Q: The target is a lysozyme from Verrucomicrobiota: MKPLHRLLLLALACLGGVSASAAESFPLTDDFVAYMKSVTNPHDFGRRDGKFFPYSTRYGRRIGYGRAVGDTALYRAGETPAAADQHLRSGLAATAAELATWLAREFPDRPFAALDRTQQELLVDHAYTEGVAQVNRAFAAAVLRADWDALLDDHLYVRGLGNWPDTIKNRAFGQRWIYGDKTKALRPLPRAG

The starting design is a 91-residue minibinder: GKTDEDYLDDALFIANKAFDKIEVEVDADDLIEAQVRKTFATNDKKEFEKELKKLIKLVKKKTKMSKKDIDKIEEELIKIFEEKLKMLRRQ

Computed backbone of the complex, before any changes:
Amino acid sequence: MKPLHRLLLLALACLGGVSASAAESFPLTDDFVAYMKSVTNPHDFGRRDGKFFPYSTRYGRRIGYGRAVGDTALYRAGETPAAADQHLRSGLAATAAELATWLAREFPDRPFAALDRTQQELLVDHAYTEGVAQVNRAFAAAVLRADWDALLDDHLYVRGLGNWPDTIKNRAFGQRWIYGDKTKALRPLPRAG
Amino acid sequence: GKTDEDYLDDALFIANKAFDKIEVEVDADDLIEAQVRKTFATNDKKEFEKELKKLIKLVKKKTKMSKKDIDKIEEELIKIFEEKLKMLRRQ
């Protein structure tokens, strides 16, 4: 017998109706969130009096851990570190969900939920930094193949580390993803000059 | 190598760090950030010096930064610009 078992499995699938979302398949860990803080705002720009205030980057005004700000007047009283942390976590979850849709379209044989955790984190790091619409397809393909030599050679920069030479960008990238030092926050980069 | 945006980012780093140590109103920070962008938008030394003077006047007017700290920031911004010019001559 297995007809009842098959009917039960089919009924559960039909009742479930919803594939696991990328947010459900990509739970945020404190380690990954700490890493993302270290690469999006390594110098704690805008942090004063126990709050975050807008700060400036080449790409415009930011607050907390790299979140874009259109109207800085909304932040005259600042943003608490807890709110900044929650905004980062929400942004990472949203990025993962959007990435899952992007992968289903661009690499349909490699669903996001089936990737190993390192591949998921690498893609989310890249997509959060650049925007999902700006994901480099060659970078994504290399991540999906675990082609670490190609990833080091592509100079695909994880935003938030400043504008240091490619060798410094590759070292920070290699330290996290290639050499396996995932438990350490990246050290702050040297100040310019 | 470094791009024009990299040198702007270095200048914004200096401003961000200086203003995290003294309380600067958000509206003043916005005005100063815009002037930093203007100051580093040129490769001409005379135009840079003109815009830098405007920047320093703005910082004096809108913040309570000490003269010593303002002089140090001005020195650091000049150093960044001279490094930018040096790199442009190599290209």

How does it sit?

A: The structures here, and every call on whether binding rises, falls or holds, are computed rather than measured. The binder lays its first two helices against a site made mostly of loops. On helix 1, F13, N16, K17 and D20 gather around target F45, while E5 and D6 meet target R58. On helix 2, D27 forms a salt bridge with target R76, and D29 and D30 with target R61. Each step changes the reference, meaning the best design so far.

Q: The first step is D9T/L12M/E33Y/K79P. Binder D9 grazes target T57 and R58, L12 rests on target S56 and T57, E33 lies against target S56 and R61, and K79, in helix 4, has no steady contact. I need a binder at least as good as the reference. Does this clear that bar?

A: No, it is predicted to fall short, with no reliable pose. Proline may disrupt helix 4, and tyrosine may crowd target S56, but neither can be singled out.

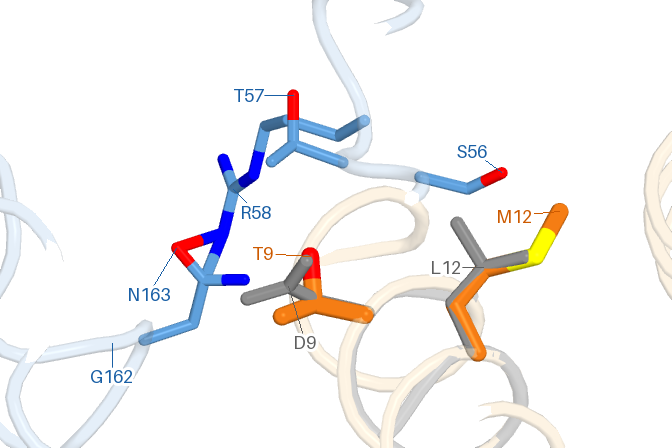
D9T and L12M overlaid on the reference pose near target S56, T57 and R58, with old side chains gray, new ones orange and target residues blue. Dashes in these pictures mark polar contacts in a single prediction; the text goes by what most predictions agree on, which may be fewer bonds.

Q: In the binder, T3 brushes target R58, D6 forms a salt bridge with it, F13 lies on target H43 and F45, and K17 also touches F45. What's the verdict on T3S/D6L/F13I/K17R?

A: Unfavourable, with weaker predicted binding and no dependable placement. Losing both an acid and an aromatic ring at the interface could account for it.

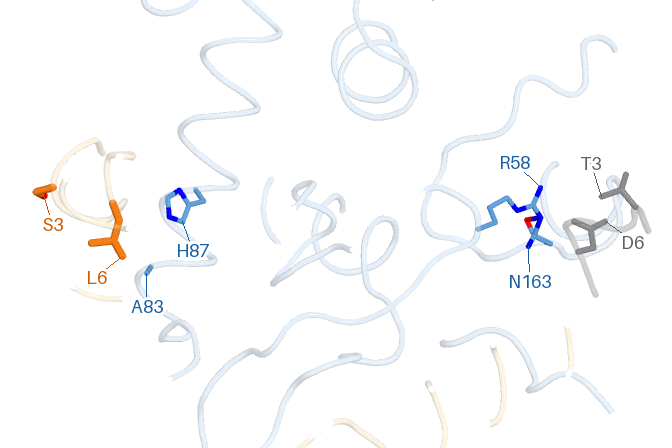
D6L and T3S overlaid on the reference pose, with target R58, A83, H87 and N163.

Q: Binder D10, in helix 1, has no regular partner on the target. With D10E, is binding tightened or loosened?

A: Loosened, by the look of the prediction, and the pose becomes uncertain. The contacts don't explain why such a mild substitution matters.

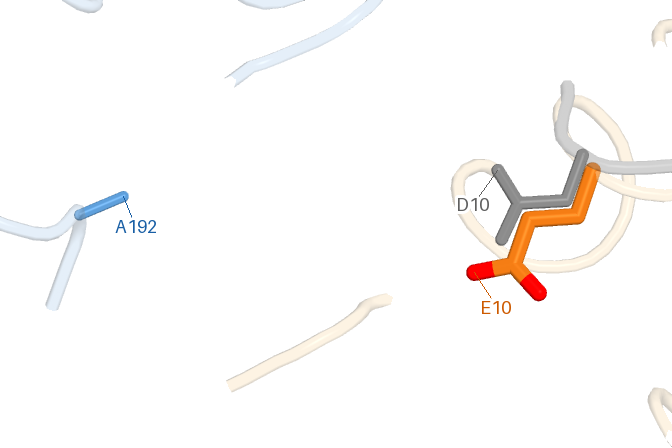
D10E, shown with target A192.

Q: Binder E33 sits on helix 2 against target S56 and R61. Estimate whether E33D improves, impairs or maintains binding.

A: It likely improves it, by a large predicted margin, and this variant becomes the reference. D33 stays against target R61 and gains a hydrogen bond to S56, though binder D20 stops packing on target G46. Aspartate keeps the charge on a side chain one carbon shorter, which probably sets the carboxylate at a better distance from the serine.

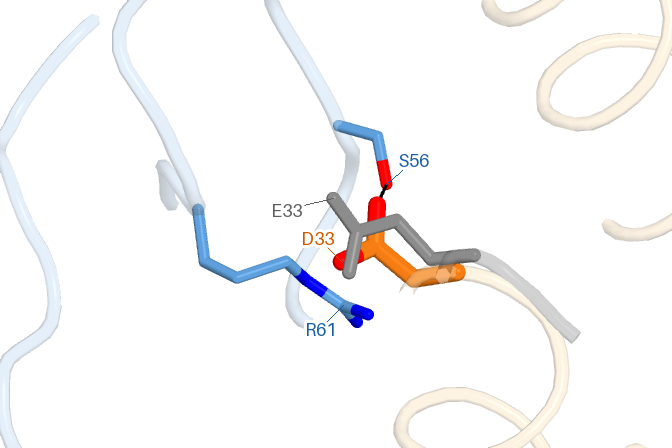
E33D beside target S56 and R61.

Q: Next is E5F/D20N/I22A/D29M. Binder E5 leans on target R58, D20 touches target F45 and hydrogen-bonds to the G46 backbone, I22 skims target R48, and D29 has its salt bridge to target R61. Does the binder bind better with these?

A: Yes, better in the prediction, so all four are carried forward. F5 lies against target R58, where a ring can suit arginine's flat guanidinium group. N20 keeps its contacts and adds a hydrogen bond to the target D44 backbone, while A22 still skims R48. M29 gives up the salt bridge for light contact with target R48, P54 and R61. This step alone cannot apportion the credit.

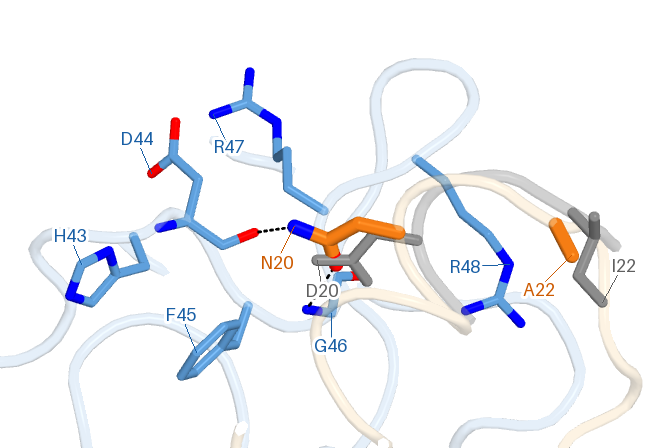
D20N and I22A beside the target loop from H43 to R48.

Q: Binder F5 now rests on target R58. Does F5Y at least equal the reference?

A: Yes, it is predicted to match it, so the reference keeps F5. Tyrosine lies on the same arginine, suggesting that the ring makes the contact and the hydroxyl adds little.

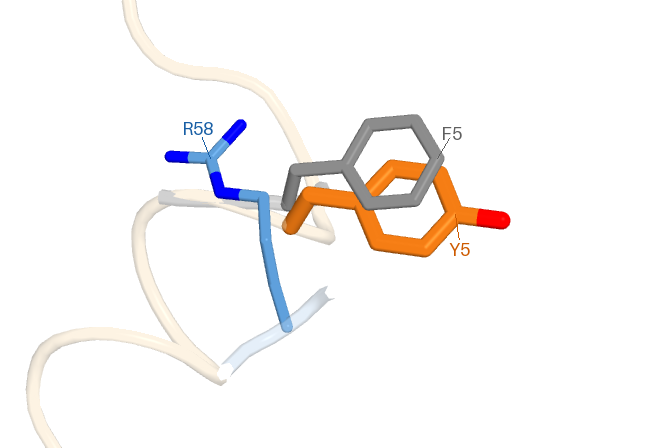
F5Y against target R58.

Q: Binder T3, just ahead of helix 1, has no steady contact in this reference. What's the verdict on T3Y?

A: Neutral: predicted binding is essentially unchanged, and T3 stays. Tyrosine finds no lasting partner either, probably because it lies outside the interface. Binder D30 loses its packing on target T72 at no evident cost.

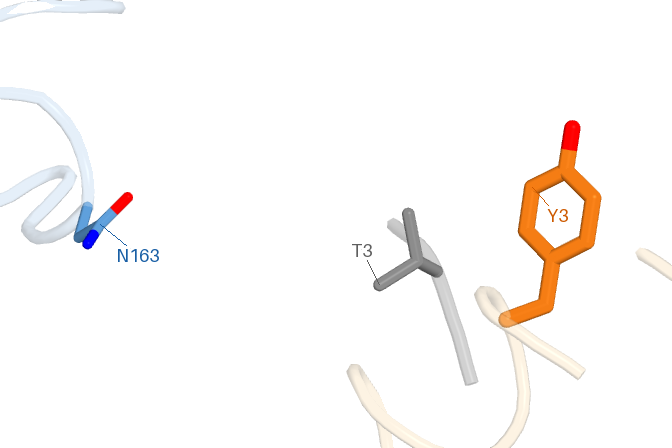
T3Y, shown with target N163.

Q: Binder N20 touches target F45 and hydrogen-bonds to the backbone of D44 and G46. Does returning to aspartate with N20D tighten or loosen binding?

A: It tightens it, going by the prediction, and gives the new reference. D20 keeps the bond to target G46 and packs there, giving up D44 and F45. Binder F19 gains a backbone hydrogen bond to target R48, while D30 loses its packing on T72. A negative charge may suit a loop carrying R47 and R48. This also suggests that the earlier four-part gain came from somewhere among E5F, I22A and D29M.

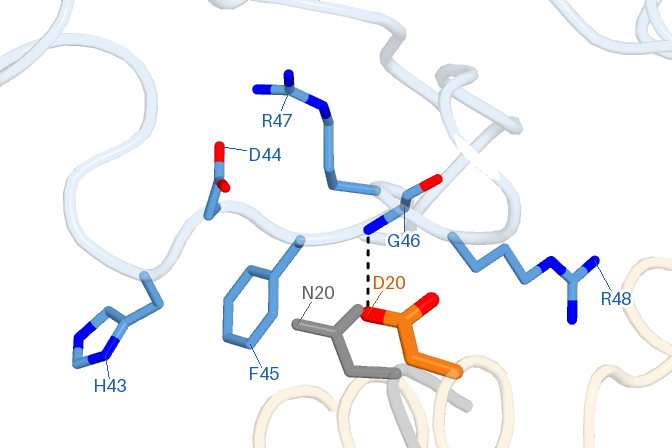
N20D beside the target loop from H43 to R48.

Q: Binder D6 pairs with target R58, L12 lies on target S56 and T57, F13 covers target H43 and F45, and V24's backbone hydrogen-bonds to target R48. Estimate the effect of D6W/L12N/F13H/V24D.

A: It likely impairs binding severely, and the prediction settles on no trustworthy pose. An acid is removed and three hydrophobic side chains turn polar, plausibly undoing several contacts at once.

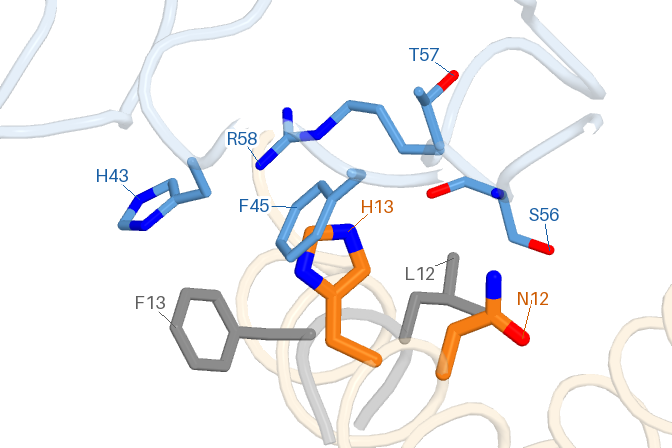
L12N and F13H overlaid on the reference pose, with target H43, F45, S56, T57 and R58.

Q: Binder D20 bonds to target G46, E23 rests on target R48 close to the like-charged D49, V24's backbone bonds to R48, and R37 bonds to the target T57 backbone. Is binding better with D20N/E23L/V24L/R37K?

A: No, it is predicted to be much worse, with no clear docking position. D20N undoes a favourable substitution, but the asparagine design did have a defined pose, so the others probably contribute. Lysine, for instance, may not reproduce arginine's hydrogen bond.

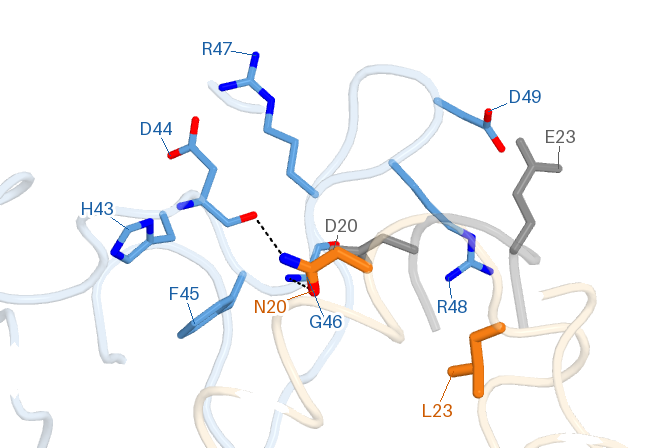
D20N and E23L alongside target residues H43 to D49.

Q: Binder D4, at the start of helix 1, makes no consistent contact. Does D4E meet the bar set by the reference?

A: Yes, it is expected to match it, and D4 is retained. Glutamate also stays clear of the target, so its extra length presumably has nothing to act on.

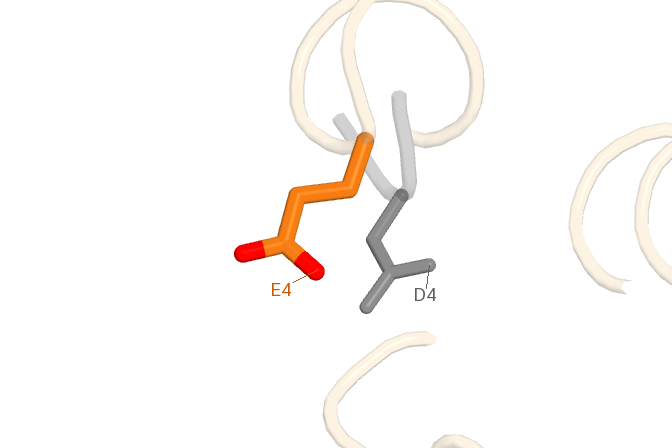
D4E, with no target residue near enough to draw.

Q: Binder L12 touches target S56 and T57, K17 lies along target F45, D20 bonds to target G46, and V24's backbone bonds to target R48. What's the verdict on L12K/K17E/D20L/V24A?

A: Strongly unfavourable, with far weaker predicted binding and no credible pose. Leucine's side chain cannot make D20's hydrogen bond, and K12 would bring positive charge toward an arginine-rich surface. Either could matter, but neither is isolated.

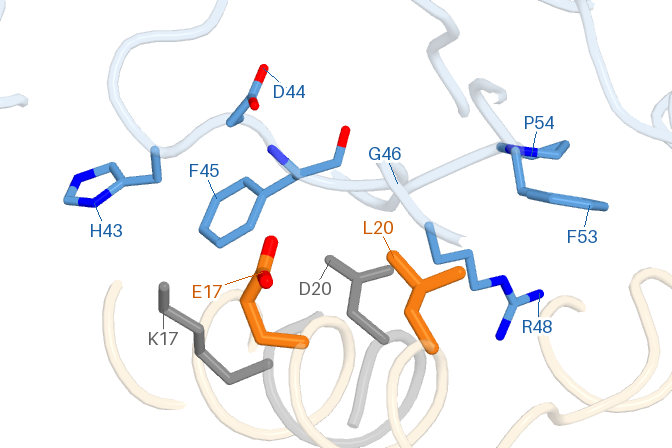
D20L and K17E overlaid on the reference pose, with target residues including F45, G46 and R48.

Q: Binder D27, on helix 2, forms a salt bridge with target R76. With D27T, is binding tightened or loosened?

A: Seemingly neither, in the prediction, and D27 stays. Threonine only brushes the arginine, so the bridge appears to contribute little, perhaps because water competes for it at the rim of the site.

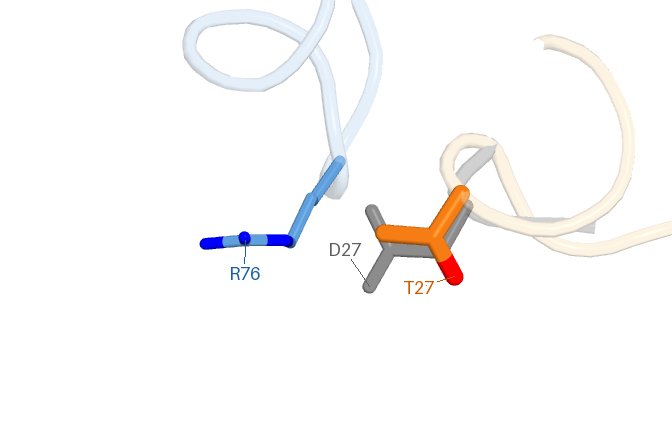
D27T near target R76.

Q: Binder M29, also on helix 2, lightly touches target R48, F53, P54 and R61. Estimate what M29L does to binding.

A: It likely impairs it, and the prediction favours keeping M29. Leucine packs on target P54 alone. Binder K17 gains a hydrogen bond to the target H43 backbone and D20 a salt bridge to R48, but N16 loses its packing on target S56 and F19 its bond to R48. The branched side chain may fit less easily than flexible methionine and shift helix 1, so new contacts need not mean a better design.

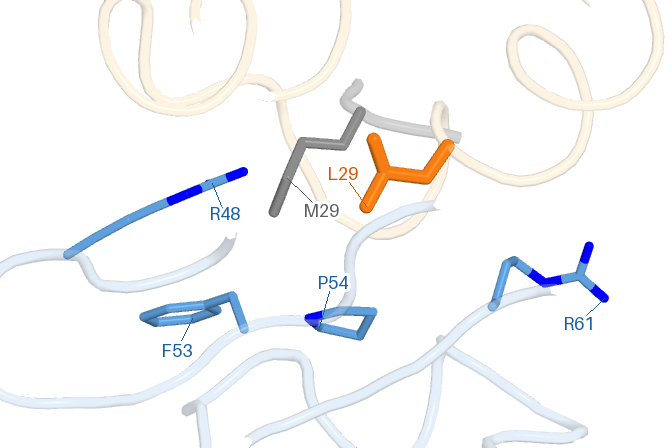
M29L among target R48, F53, P54 and R61.

Q: Back at binder D27 and its salt bridge to target R76, is binding better with D27E?

A: No, it is modelled as about the same, so the reference stands. Glutamate keeps the bridge and adds packing against the arginine. Together with the threonine result, this suggests a position tolerant in both length and charge.

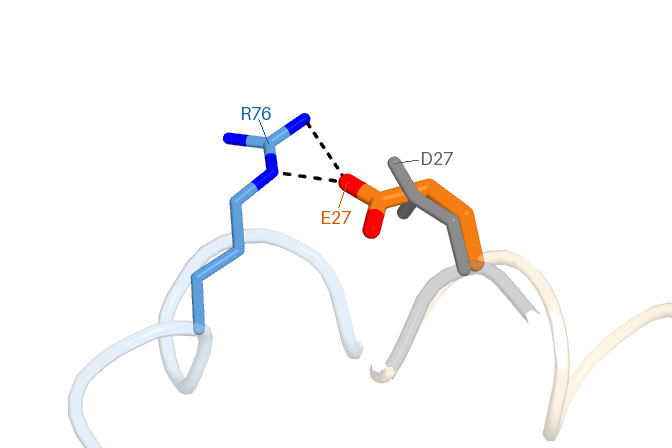
D27E near target R76.

Q: Binder D30 has a salt bridge to target R61 and a hydrogen bond to target T72. Is D30E at least as good as the reference?

A: Yes, it is predicted to be level, and D30 is kept. E30 preserves both interactions and packs on T72, while binder M29 settles against target P54 and T72. Binder R37, however, ends up near the like-charged target R61, which may offset the added packing.

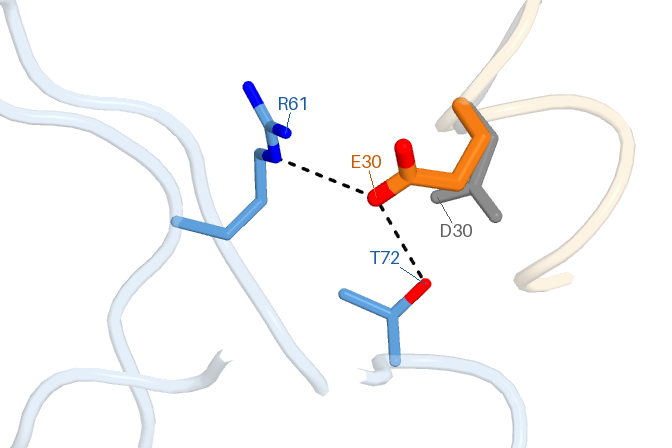
D30E with target R61 and T72.

Q: Binder F13, within helix 1, lies against target H43 and F45. What's the verdict on F13P?

A: Unfavourable, with weaker computed binding. Proline still touches target F45 but no longer H43, and binder N16 loses its packing on target S56. Binder R37 gains a hydrogen bond to the target R58 backbone and E23 no longer sits near target D49, evidently without compensating. Proline lacks both the broad ring and the backbone NH that supports a helix, so lost surface and distortion may each contribute.

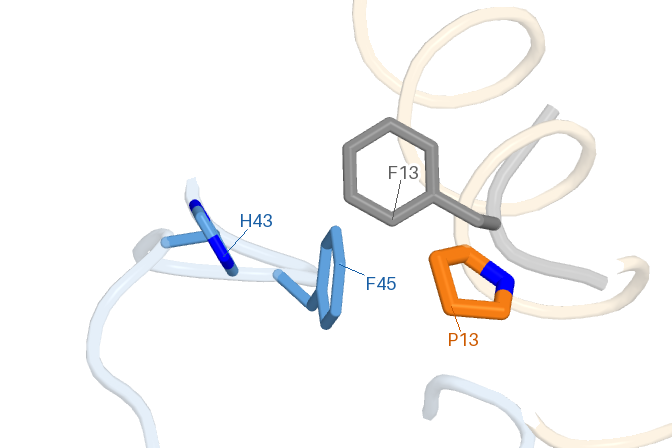
F13P beside target H43 and F45.

Q: Which design comes out best overall?

A: The reference reached with N20D, whose predicted binding is far better than the start's and whose modelled interface is confident. It carries E5F/I22A/D29M/E33D: GKTDFDYLDDALFIANKAFDKAEVEVDAMDLIDAQVRKTFATNDKKEFEKELKKLIKLVKKKTKMSKKDIDKIEEELIKIFEEKLKMLRRQ

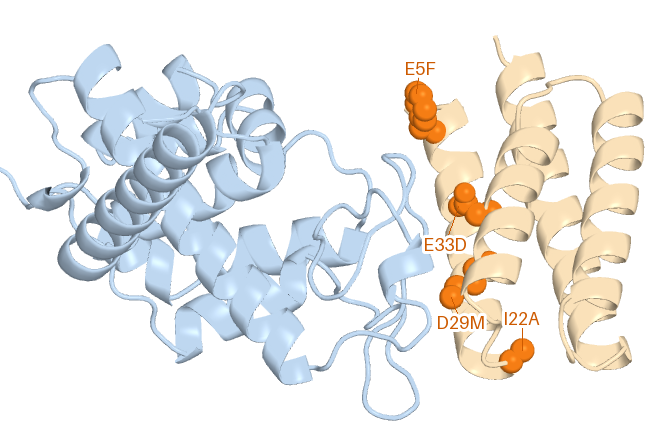
The final complex, with the target pale blue, the binder pale orange and side chains that differ from the start as orange spheres.

Q: What does this target want from a binder?

A: The predictions favour short acids in well-defined places along its arginine-rich loops. The clearest evidence is for aspartate over glutamate at binder position 33, beside target S56 and R61, and aspartate over asparagine at 20, beside target G46. They also favour keeping F13 against target H43 and F45, and flexible methionine over leucine at 29. Either phenylalanine or tyrosine serves at 5, against target R58, and either acid at 30, by target R61 and T72.

Binder D6, D9, L12, N16, K17, F19, E23, V24, V26 and R37 complete the modelled interface, though none is tested alone. Positions 3, 4 and 27 tolerate the substitutions tried. The predictions argue against proline at 13, against glutamate at 10 for reasons that remain unclear, and against replacing several of helix 1's contact residues at once with chemically unlike ones.